The site on this PAAR domain-containing protein posed a mixed chemical problem: its loops and strands placed nonpolar proline and isoleucine beside histidines, positively charged arginines and exposed backbone. An antibody Fv had to cover the nonpolar surface while accommodating its polar neighbours.

Target sequence: MKVPACLGDPTSHGGKIITASSSYVFHSRKAAVLDDLVSCPIHGDNPIVESGDGFSDEGRSLVVSGCRSRCGAVVLPGDAGVTIR

Starting Fv: VH: DVQLQESGPSLVKPSQTLSLTCSVTGDSITSSAWSWIRKFPGNRLEYMGYVASDGTTDYNPSLKSRISITRDTSKNQYYLDLNSVTTEDTATYYCANLNKNYWGQGTLVTVSA VL: DIVLTQSPATLSVTPGNSVSLSCRASQSVLDVLHWYQQKSHESPRLLIKYASERMSGIPSRFSGSGSGTDFTLSINSVETEDFGMYFCQQSFELPLTFGGGTKLEIK

In silico complex, binder last:
């Protein structure tokens, strides 16, 4: 099962999720949906263009770890993995 | 009007540390990430690394522990240190902001005994 | 590391003719491939980002195409100011890598 991606989660390009437009909160951080933004040191802010299947917030699919942004960055799990099973 | 200017020695002896400064005017170095890129004789370009707005760094694994990129936000400058250089480190060194497409003019550094 | 192979290494052309420059990636980079021009004694100049997005101020005679592993920079009706080096660069995956370049020279 894929982990929901939340505000502040890192990316493989050294950036992080900087917007999270869903109503879901995991460990006090909002979950991101398709078209939410990541920052990128290389490419600047750009949208997440992939999302998970099967879980949505008002018609917008939640982003999960492993999803990519426009610049090709992969969303990585946040530090909350120590407390999540 | 943003300008990047490389400065430092043009000649470095083998085994020494190559140290360069990039001076940035017209933008703040804390506003985004800033990179070093070099061009070898024969026109091969190599990404060296960056320092990001929050001060974190990324380095090309090919340079391993030889590279350090630092900054001084009060001077609006960032720096390259490349340790234990050899003649193979002879190149033109550029500072750049790839996100905003800013480039310095480049500075040739020759490594020679 | 992702290797970018540019061909040909040198391309001789009479001004007014059109040319195509090739860049092949060792693995898919999606469309996260950019084209730079570098003239003698100058810094690299970004022409095309994301395979096909021409930068502001770049003449319309420059265009890019491709995705995955095969990319092309096209220059329609080459002008004398276009001579110099052309590099492709991928930023899909760190470390960033550049192609070996194509030299465009007058025939």
């Amino acid at each position: 099962m894929k982990v929901p991606a939340c505000l502040g989660d890192p990316t493989s390009h050294g950036g992080k999720i900087i917007t999270a437009s869903s109503s879901y909160v995991f460990h006090s951080r909002k979950a991101a949906v398709l078209d939410d933004l990541v920052s990128c040191p290389i490419h600047g802010d750009n949208p997440i263009v992939e999302s998970g299947d099967g879980f949505s917030d008002e018609g917008r699919s939640l982003v999960v770890s492993g999803c990519r942004s426009r610049c090709g960055a992969v969303v990585l799990p946040g530090d909350a993995g120590v407390t999540i099973r | 009007d943003v300008q990047l200017q490389e400065s430092g020695p043009s000649l470095v002896k083998p085994s020494q540390t190559l140290s360069l400064t990039c001076s940035v005017t017209g933008d703040s170095i804390t506003s985004s990430a800033w990179s070093w890129i070099r061009k070898f004789p024969g026109n091969r370009l190599e990404y060296m690394g960056y320092v990001a707005s929050d001060g974190t760094t990324d380095y090309n694994p090919s340079l391993k522990s030889r590279i350090s990129i630092t900054r001084d936000t009060s001077k609006n400058q960032y720096y390259l240190d490349l340790n234990s250089v050899t003649t193979e480190d002879t190149a033109t060194y550029y500072c750049a902001n790839l996100n905003k497409n800013y480039w310095g003019q480049g500075t040739l550094v020759t490594v020679s005994a | 590391d992702i290797v970018l192979t540019q061909s040909p290494a040198t391309l001789s052309v009479t001004p007014g003719n059109s040319v195509s420059l090739s860049c092949r990636a060792s693995q898919s980079v999606l469309d996260v491939l950019h084209w730079y021009q570098q003239k003698s004694h100058e810094s690299p100049r970004l022409l095309i980002k994301y395979a096909s997005e021409r930068m502001s101020g770049i003449p319309s005679r420059f265009s890019g195409s491709g995705s995955g592993t095969d990319f092309t920079l096209s220059i329609n009706s080459v002008e004398t100011e276009d001579f110099g080096m052309y590099f492709c660069q991928q930023s899909f995956e760190l470390p960033l890598t550049f192609g070996g370049g194509t030299k465009l020279e007058i025939k």

All structures and effects were computed, and none was measured experimentally. Binder residues are marked VH or VL and numbered sequentially along each chain; unmarked residues belong to the target. Each step edited the best design so far and was compared with it.

## Step 1: VL Y50L

VL Y50L replaced a CDR-L2 tyrosine that lay against Arg70 and Cys71. Predicted binding was sharply reduced, and the edit was dropped. No reliable pose emerged, suggesting that leucine could not substitute for the flat ring.

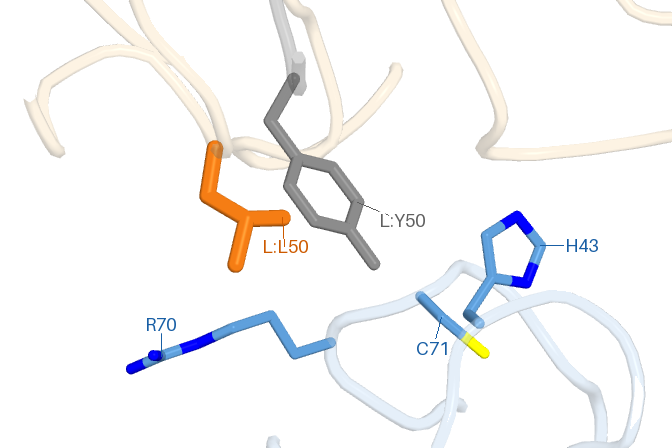
VL Y50L near His43, Arg70 and Cys71, with the old side chain gray, the new one orange and target residues blue. These views use one predicted model apiece and draw its polar contacts as dashes; a bond that most other predictions lack is treated as absent in the text.

## Step 2: VL S91T

In CDR-L3, VL S91T altered a serine that touched and hydrogen-bonded to His43. The predicted effect was strongly positive, and the edit was kept. Threonine retained those contacts, added a backbone hydrogen bond to His43 and reached Ile42. Its extra methyl probably filled space without sacrificing the hydroxyl.

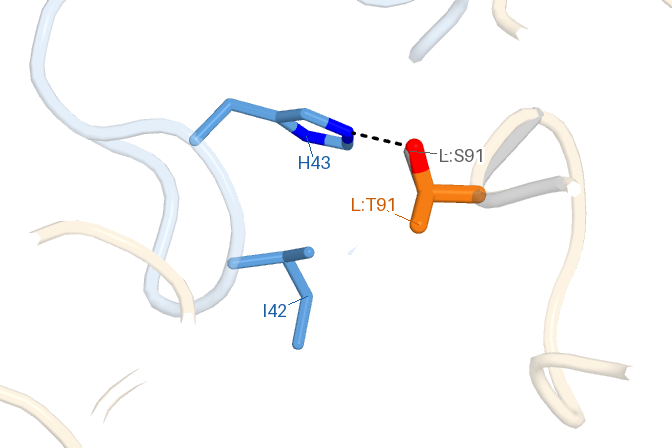
VL S91T beside Ile42 and His43.

## Step 3: VH Y50F and VL L96F

VH Y50F removed the hydroxyl from a CDR-H2 tyrosine that hydrogen-bonded to the His13 backbone and contacted Pro41 and Ile42. VL L96F enlarged a CDR-L3 leucine touching Ile42. The pair was predicted to be severely damaging and was discarded. The pose became uncertain; a lost hydrogen bond, crowding or both could have been responsible.

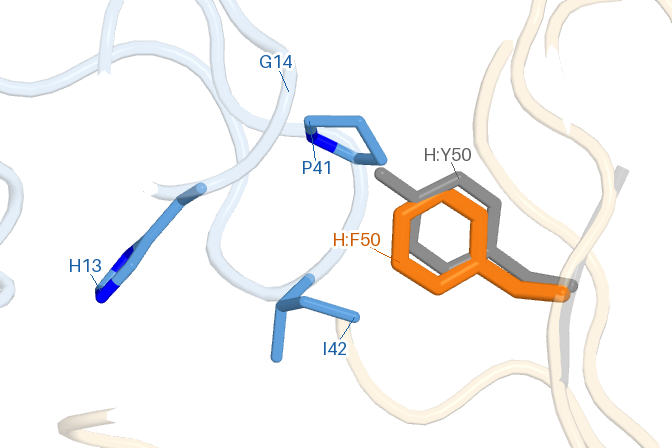
VH Y50F overlaid on the earlier pose, with His13, Gly14, Pro41 and Ile42.

## Step 4: VL V32F

VL V32F put a ring in place of the CDR-L1 valine resting on Cys71. Predicted binding fell steeply, so valine stayed. The complex could not be modelled reliably, perhaps because phenylalanine was too bulky here.

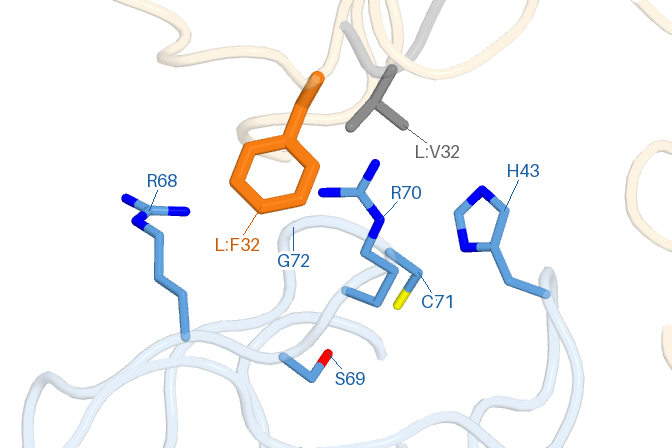
VL V32F near His43 and the Arg68 to Gly72 segment.

## Step 5: VH A33G and VL L96I

VH A33G removed a CDR-H1 methyl touching Pro41, while VL L96I reshaped the leucine against Ile42. Together they were predicted to be advantageous, and both were carried forward. Glycine only grazed Pro41, isoleucine kept the Ile42 contact, and VH Leu98 now met Ile42 too. Packing around Ile42 may have improved, but neither edit could be credited alone.

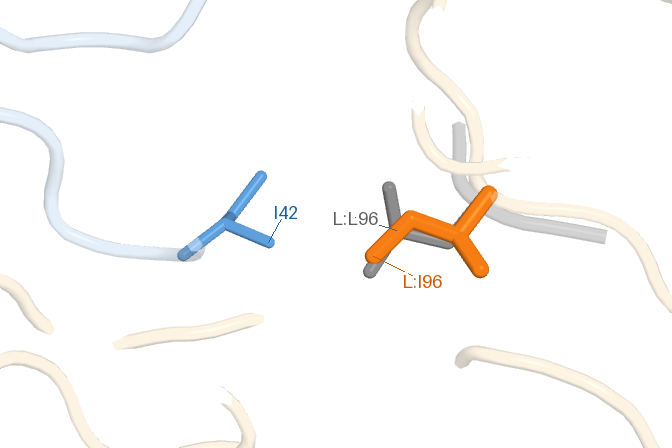
VL L96I beside Ile42.

## Step 6: VL L94A

VL L94A shortened a CDR-L3 leucine that covered His13 and Ile42. The predicted effect was strongly negative, and leucine was retained. Alanine made no lasting contact, probably for lack of reach, and VH Leu98 also lost Ile42.

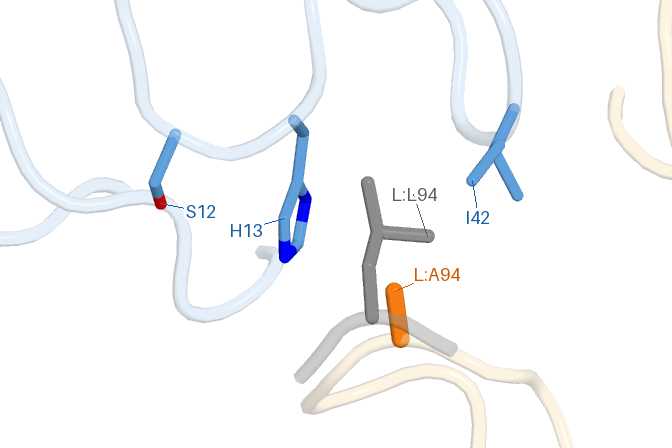
VL L94A near Ser12, His13 and Ile42.

## Step 7: VH N99S

VH N99S changed a CDR-H3 asparagine that touched His43 and hydrogen-bonded to the backbones of Ile42 and Gly44. Predicted binding improved, and this became the best design so far. Serine kept the backbone-to-backbone bond with Ile42 and the His43 contact, but the Gly44 bond and the VH Leu98 contact with Ile42 disappeared. These losses did not explain the gain; a smaller side chain may simply have fitted more easily.

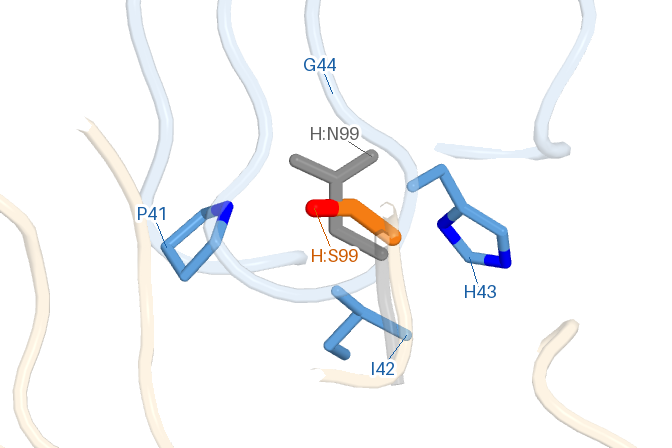
VH N99S beside Pro41, Ile42, His43 and Gly44.

## Step 8: VL L94N

VL L94N exchanged the leucine on His13 and Ile42 for a polar residue of similar size. The edit was predicted to be damaging and was dropped. Like alanine, asparagine held no stable contact, suggesting that nonpolar character mattered as well as reach.

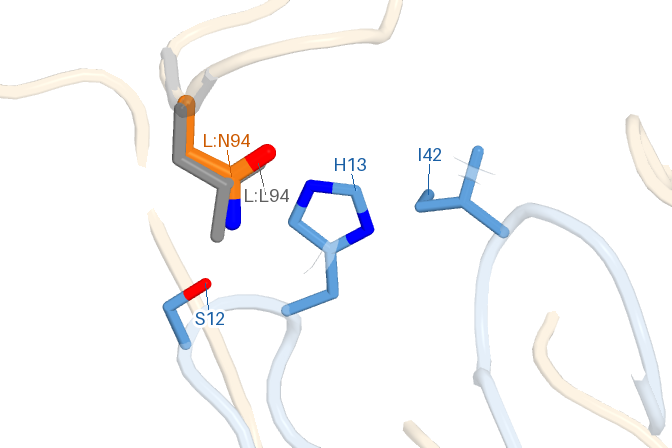
VL L94N near Ser12, His13 and Ile42.

## Step 9: VL T91R

VL T91R replaced the threonine that touched Ile42 and hydrogen-bonded to His43. Predicted binding was reduced, so threonine remained. Arginine contacted His43 and bonded to the Ile42 backbone, its own backbone bonded to His13, and VL Tyr50 reached His43. However, the His43 hydrogen bonding vanished, as did the Ile42 contacts of VH Ser99 and VL Leu94. The long side chain apparently disturbed its neighbours.

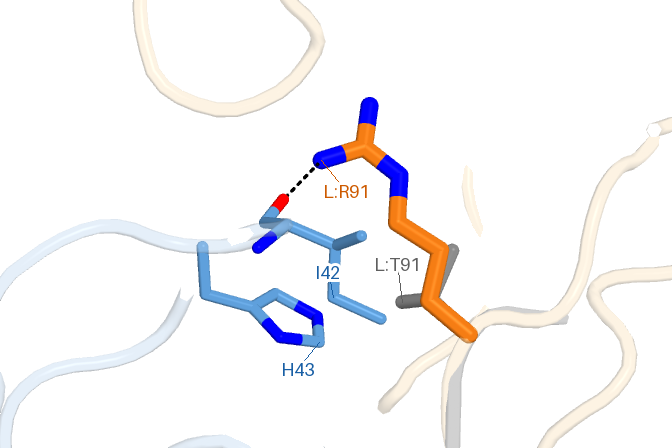
VL T91R beside Ile42 and His43.

## Step 10: VL T91H

VL T91H substituted an imidazole for the same threonine against Ile42 and His43. The predicted effect was severely negative, and the edit was rejected. No dependable pose was found; the rigid ring may have been harder to accommodate than flexible arginine.

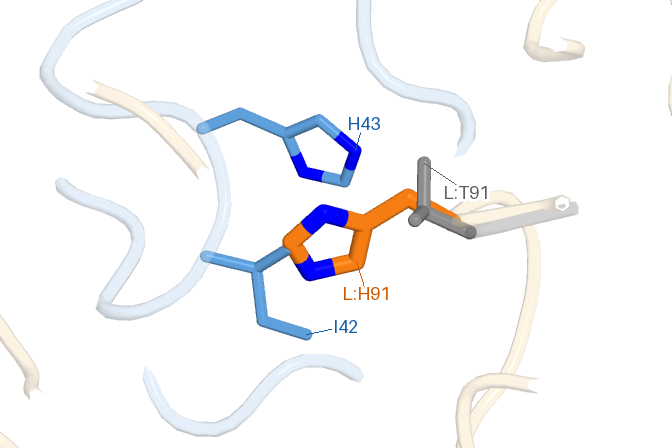
VL T91H overlaid on the earlier pose, with Ile42 and His43.

## Step 11: VH Y50G

VH Y50G removed the side chain that bonded to the His13 backbone and covered Pro41 and Ile42. This was predicted to be highly damaging, and tyrosine stayed. The binder had no well-defined placement, consistent with the loss of an anchor linking two target loops.

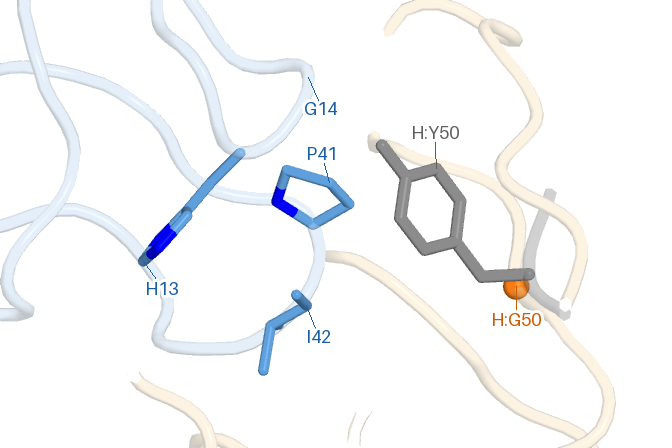
VH Y50G near His13, Gly14, Pro41 and Ile42.

## Step 12: VL L30R

VL L30R placed a positive charge where a CDR-L1 leucine had only brushed Arg68. The edit was predicted to be tolerated, with binding essentially unchanged, and was not adopted. Arginine hydrogen-bonded to the backbones of Ser69 and Arg70, but repulsion from Arg70 plausibly offset that benefit.

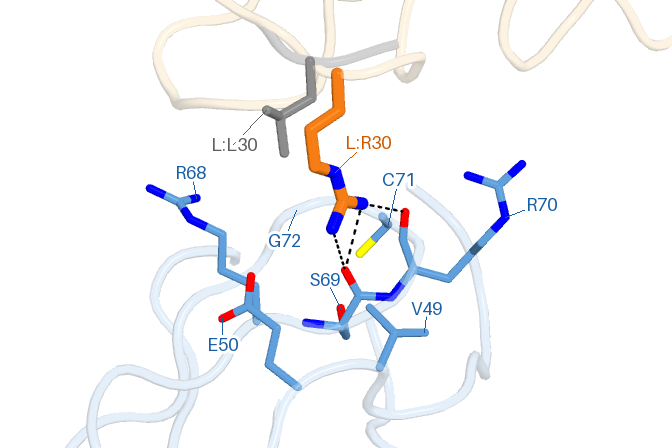
VL L30R near Val49, Glu50 and the Arg68 to Gly72 segment.

## Step 13: VL Y50L

VL Y50L was applied to the updated design, where tyrosine still lay on Arg70 and Cys71. Predicted binding was again greatly reduced, and the edit was discarded. The pose was unresolved, suggesting that the intervening edits had not relieved the need for a ring.

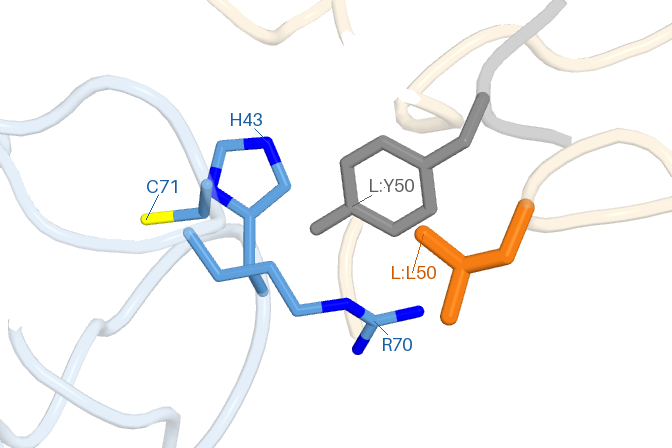
VL Y50L near His43, Arg70 and Cys71.

## Step 14: VL I96Q

VL I96Q introduced an amide in place of the isoleucine against Ile42. The predicted effect was negative, so isoleucine was kept. Glutamine scarcely reached Ile42 and was probably a poor partner for its hydrocarbon side chain.

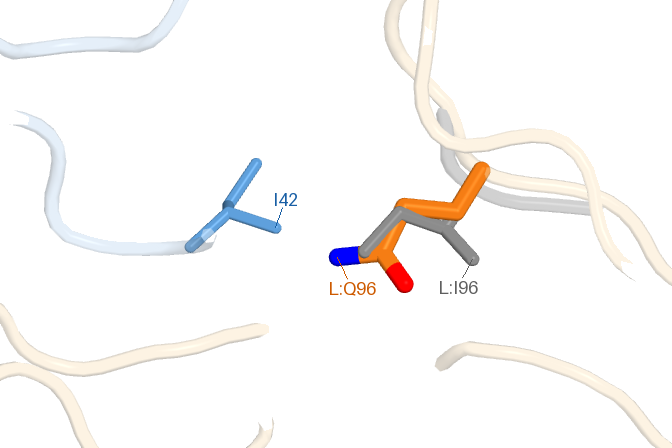
VL I96Q beside Ile42.

## Step 15: VH Y50D and VL V32Q

VH Y50D replaced the tyrosine spanning His13, Pro41 and Ile42, and VL V32Q the valine on Cys71. Predicted binding dropped sharply, and neither edit was retained. No credible pose remained. Both put polar groups where packing had been, but their shares of the loss could not be separated.

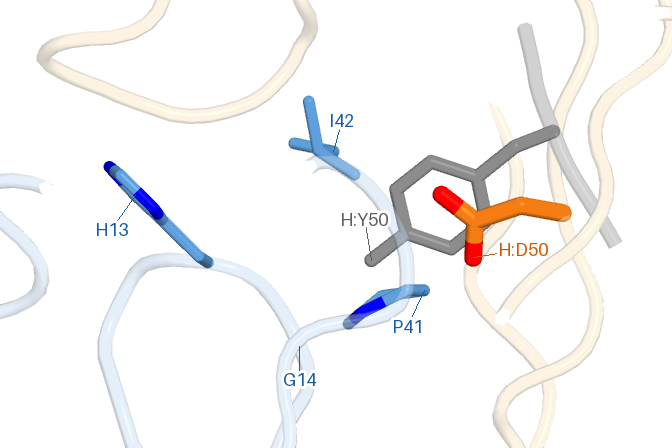
VH Y50D near His13, Gly14, Pro41 and Ile42.

## Step 16: VH G33D

VH G33D added a carboxylate at the glycine that grazed Pro41. It was predicted to be damaging, and glycine remained. Aspartate did contact Pro41, but shielding a charge against a nonpolar ring probably cost more than the contact returned.

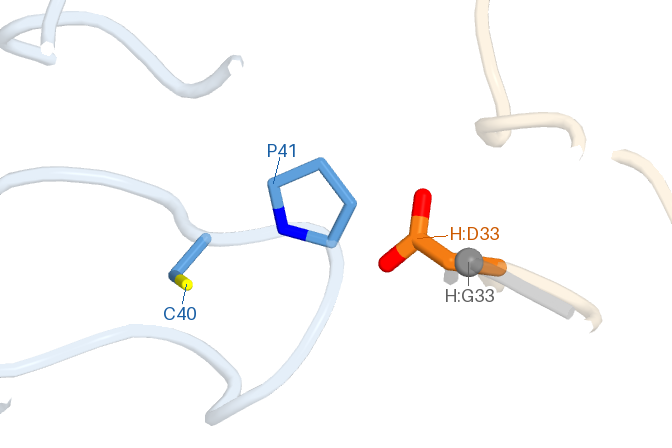
VH G33D near Cys40 and Pro41.

## Step 17: VH Y50W and VL Y50F

VH Y50W enlarged the ring at His13, Pro41 and Ile42, while VL Y50F removed the hydroxyl from the ring on Arg70 and Cys71. Their joint predicted effect was negative, and both were dropped. Phenylalanine preserved its contacts, whereas tryptophan touched Gly14 and Pro41 but lost Ile42 and the His13 hydrogen bond. This pointed toward the VH edit, although it was not tested alone.

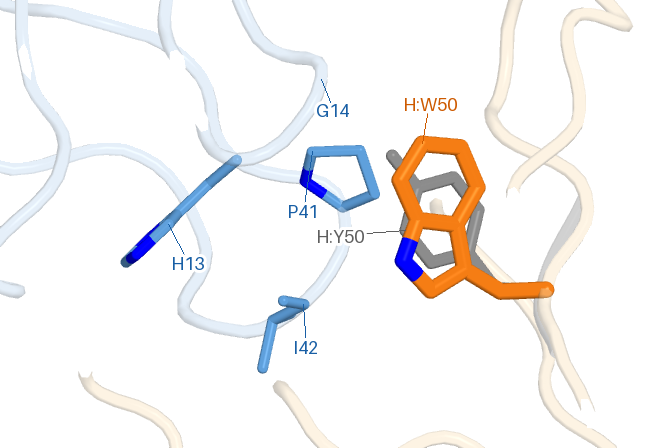
VH Y50W near His13, Gly14, Pro41 and Ile42.

## Step 18: VH S99H

VH S99H enlarged the serine that touched His43 and shared a backbone hydrogen bond with Ile42. Predicted binding was reduced, and serine was retained. Histidine kept both interactions and added Gly44, while VH Leu98 regained Ile42. The contacts did not account for the decline, though it fitted a preference for a small residue.

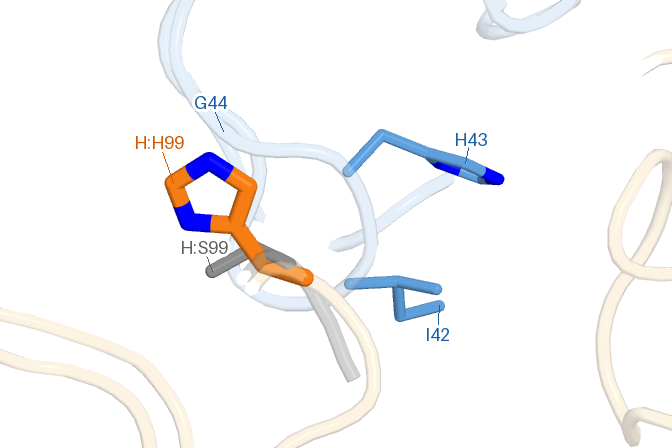
VH S99H beside Ile42, His43 and Gly44.

## The resulting design

The best design overall came from step 7 and carried VH A33G, VH N99S, VL S91T and VL L96I. Its predicted binding was greatly improved over the start, and its interface was modelled with confidence.

Final Fv: VH: DVQLQESGPSLVKPSQTLSLTCSVTGDSITSSGWSWIRKFPGNRLEYMGYVASDGTTDYNPSLKSRISITRDTSKNQYYLDLNSVTTEDTATYYCANLSKNYWGQGTLVTVSA VL: DIVLTQSPATLSVTPGNSVSLSCRASQSVLDVLHWYQQKSHESPRLLIKYASERMSGIPSRFSGSGSGTDFTLSINSVETEDFGMYFCQQTFELPITFGGGTKLEIK

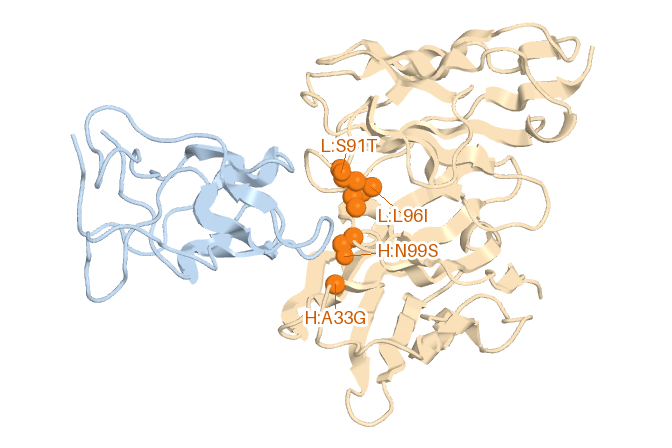
The final complex, with the target pale blue, the binder pale orange and side chains that differ from the start as orange spheres.

## What the predictions favored

The predictions favored nonpolar enclosure of Pro41 and Ile42, edged with hydrogen bonds. VH Tyr50 supplied both packing and a bond to the His13 backbone, while VL Leu94 and VL Ile96 supplied aliphatic surface against Ile42. Beside His43, small hydroxyl-bearing residues fared best: threonine at VL 91 and serine at VH 99.

Around Arg70 and Cys71, the preferred arrangement was an aromatic ring at VL 50 and compact valine at VL 32. Salt bridges from VL Asp31 and VL Glu53 to Arg70 persisted, as did the contacts of VL Phe92 with His13, Arg68 and Gly72, but these positions were never varied.

The predictions argued against bulk at VL 32, VL 91 and VH 99, shortening VH 50 or VL 94, amides at VL 94 or VL 96, and aspartate at VH 33. Positive charge beside Arg70 brought no net predicted gain, and additional contacts alone did not make a better design.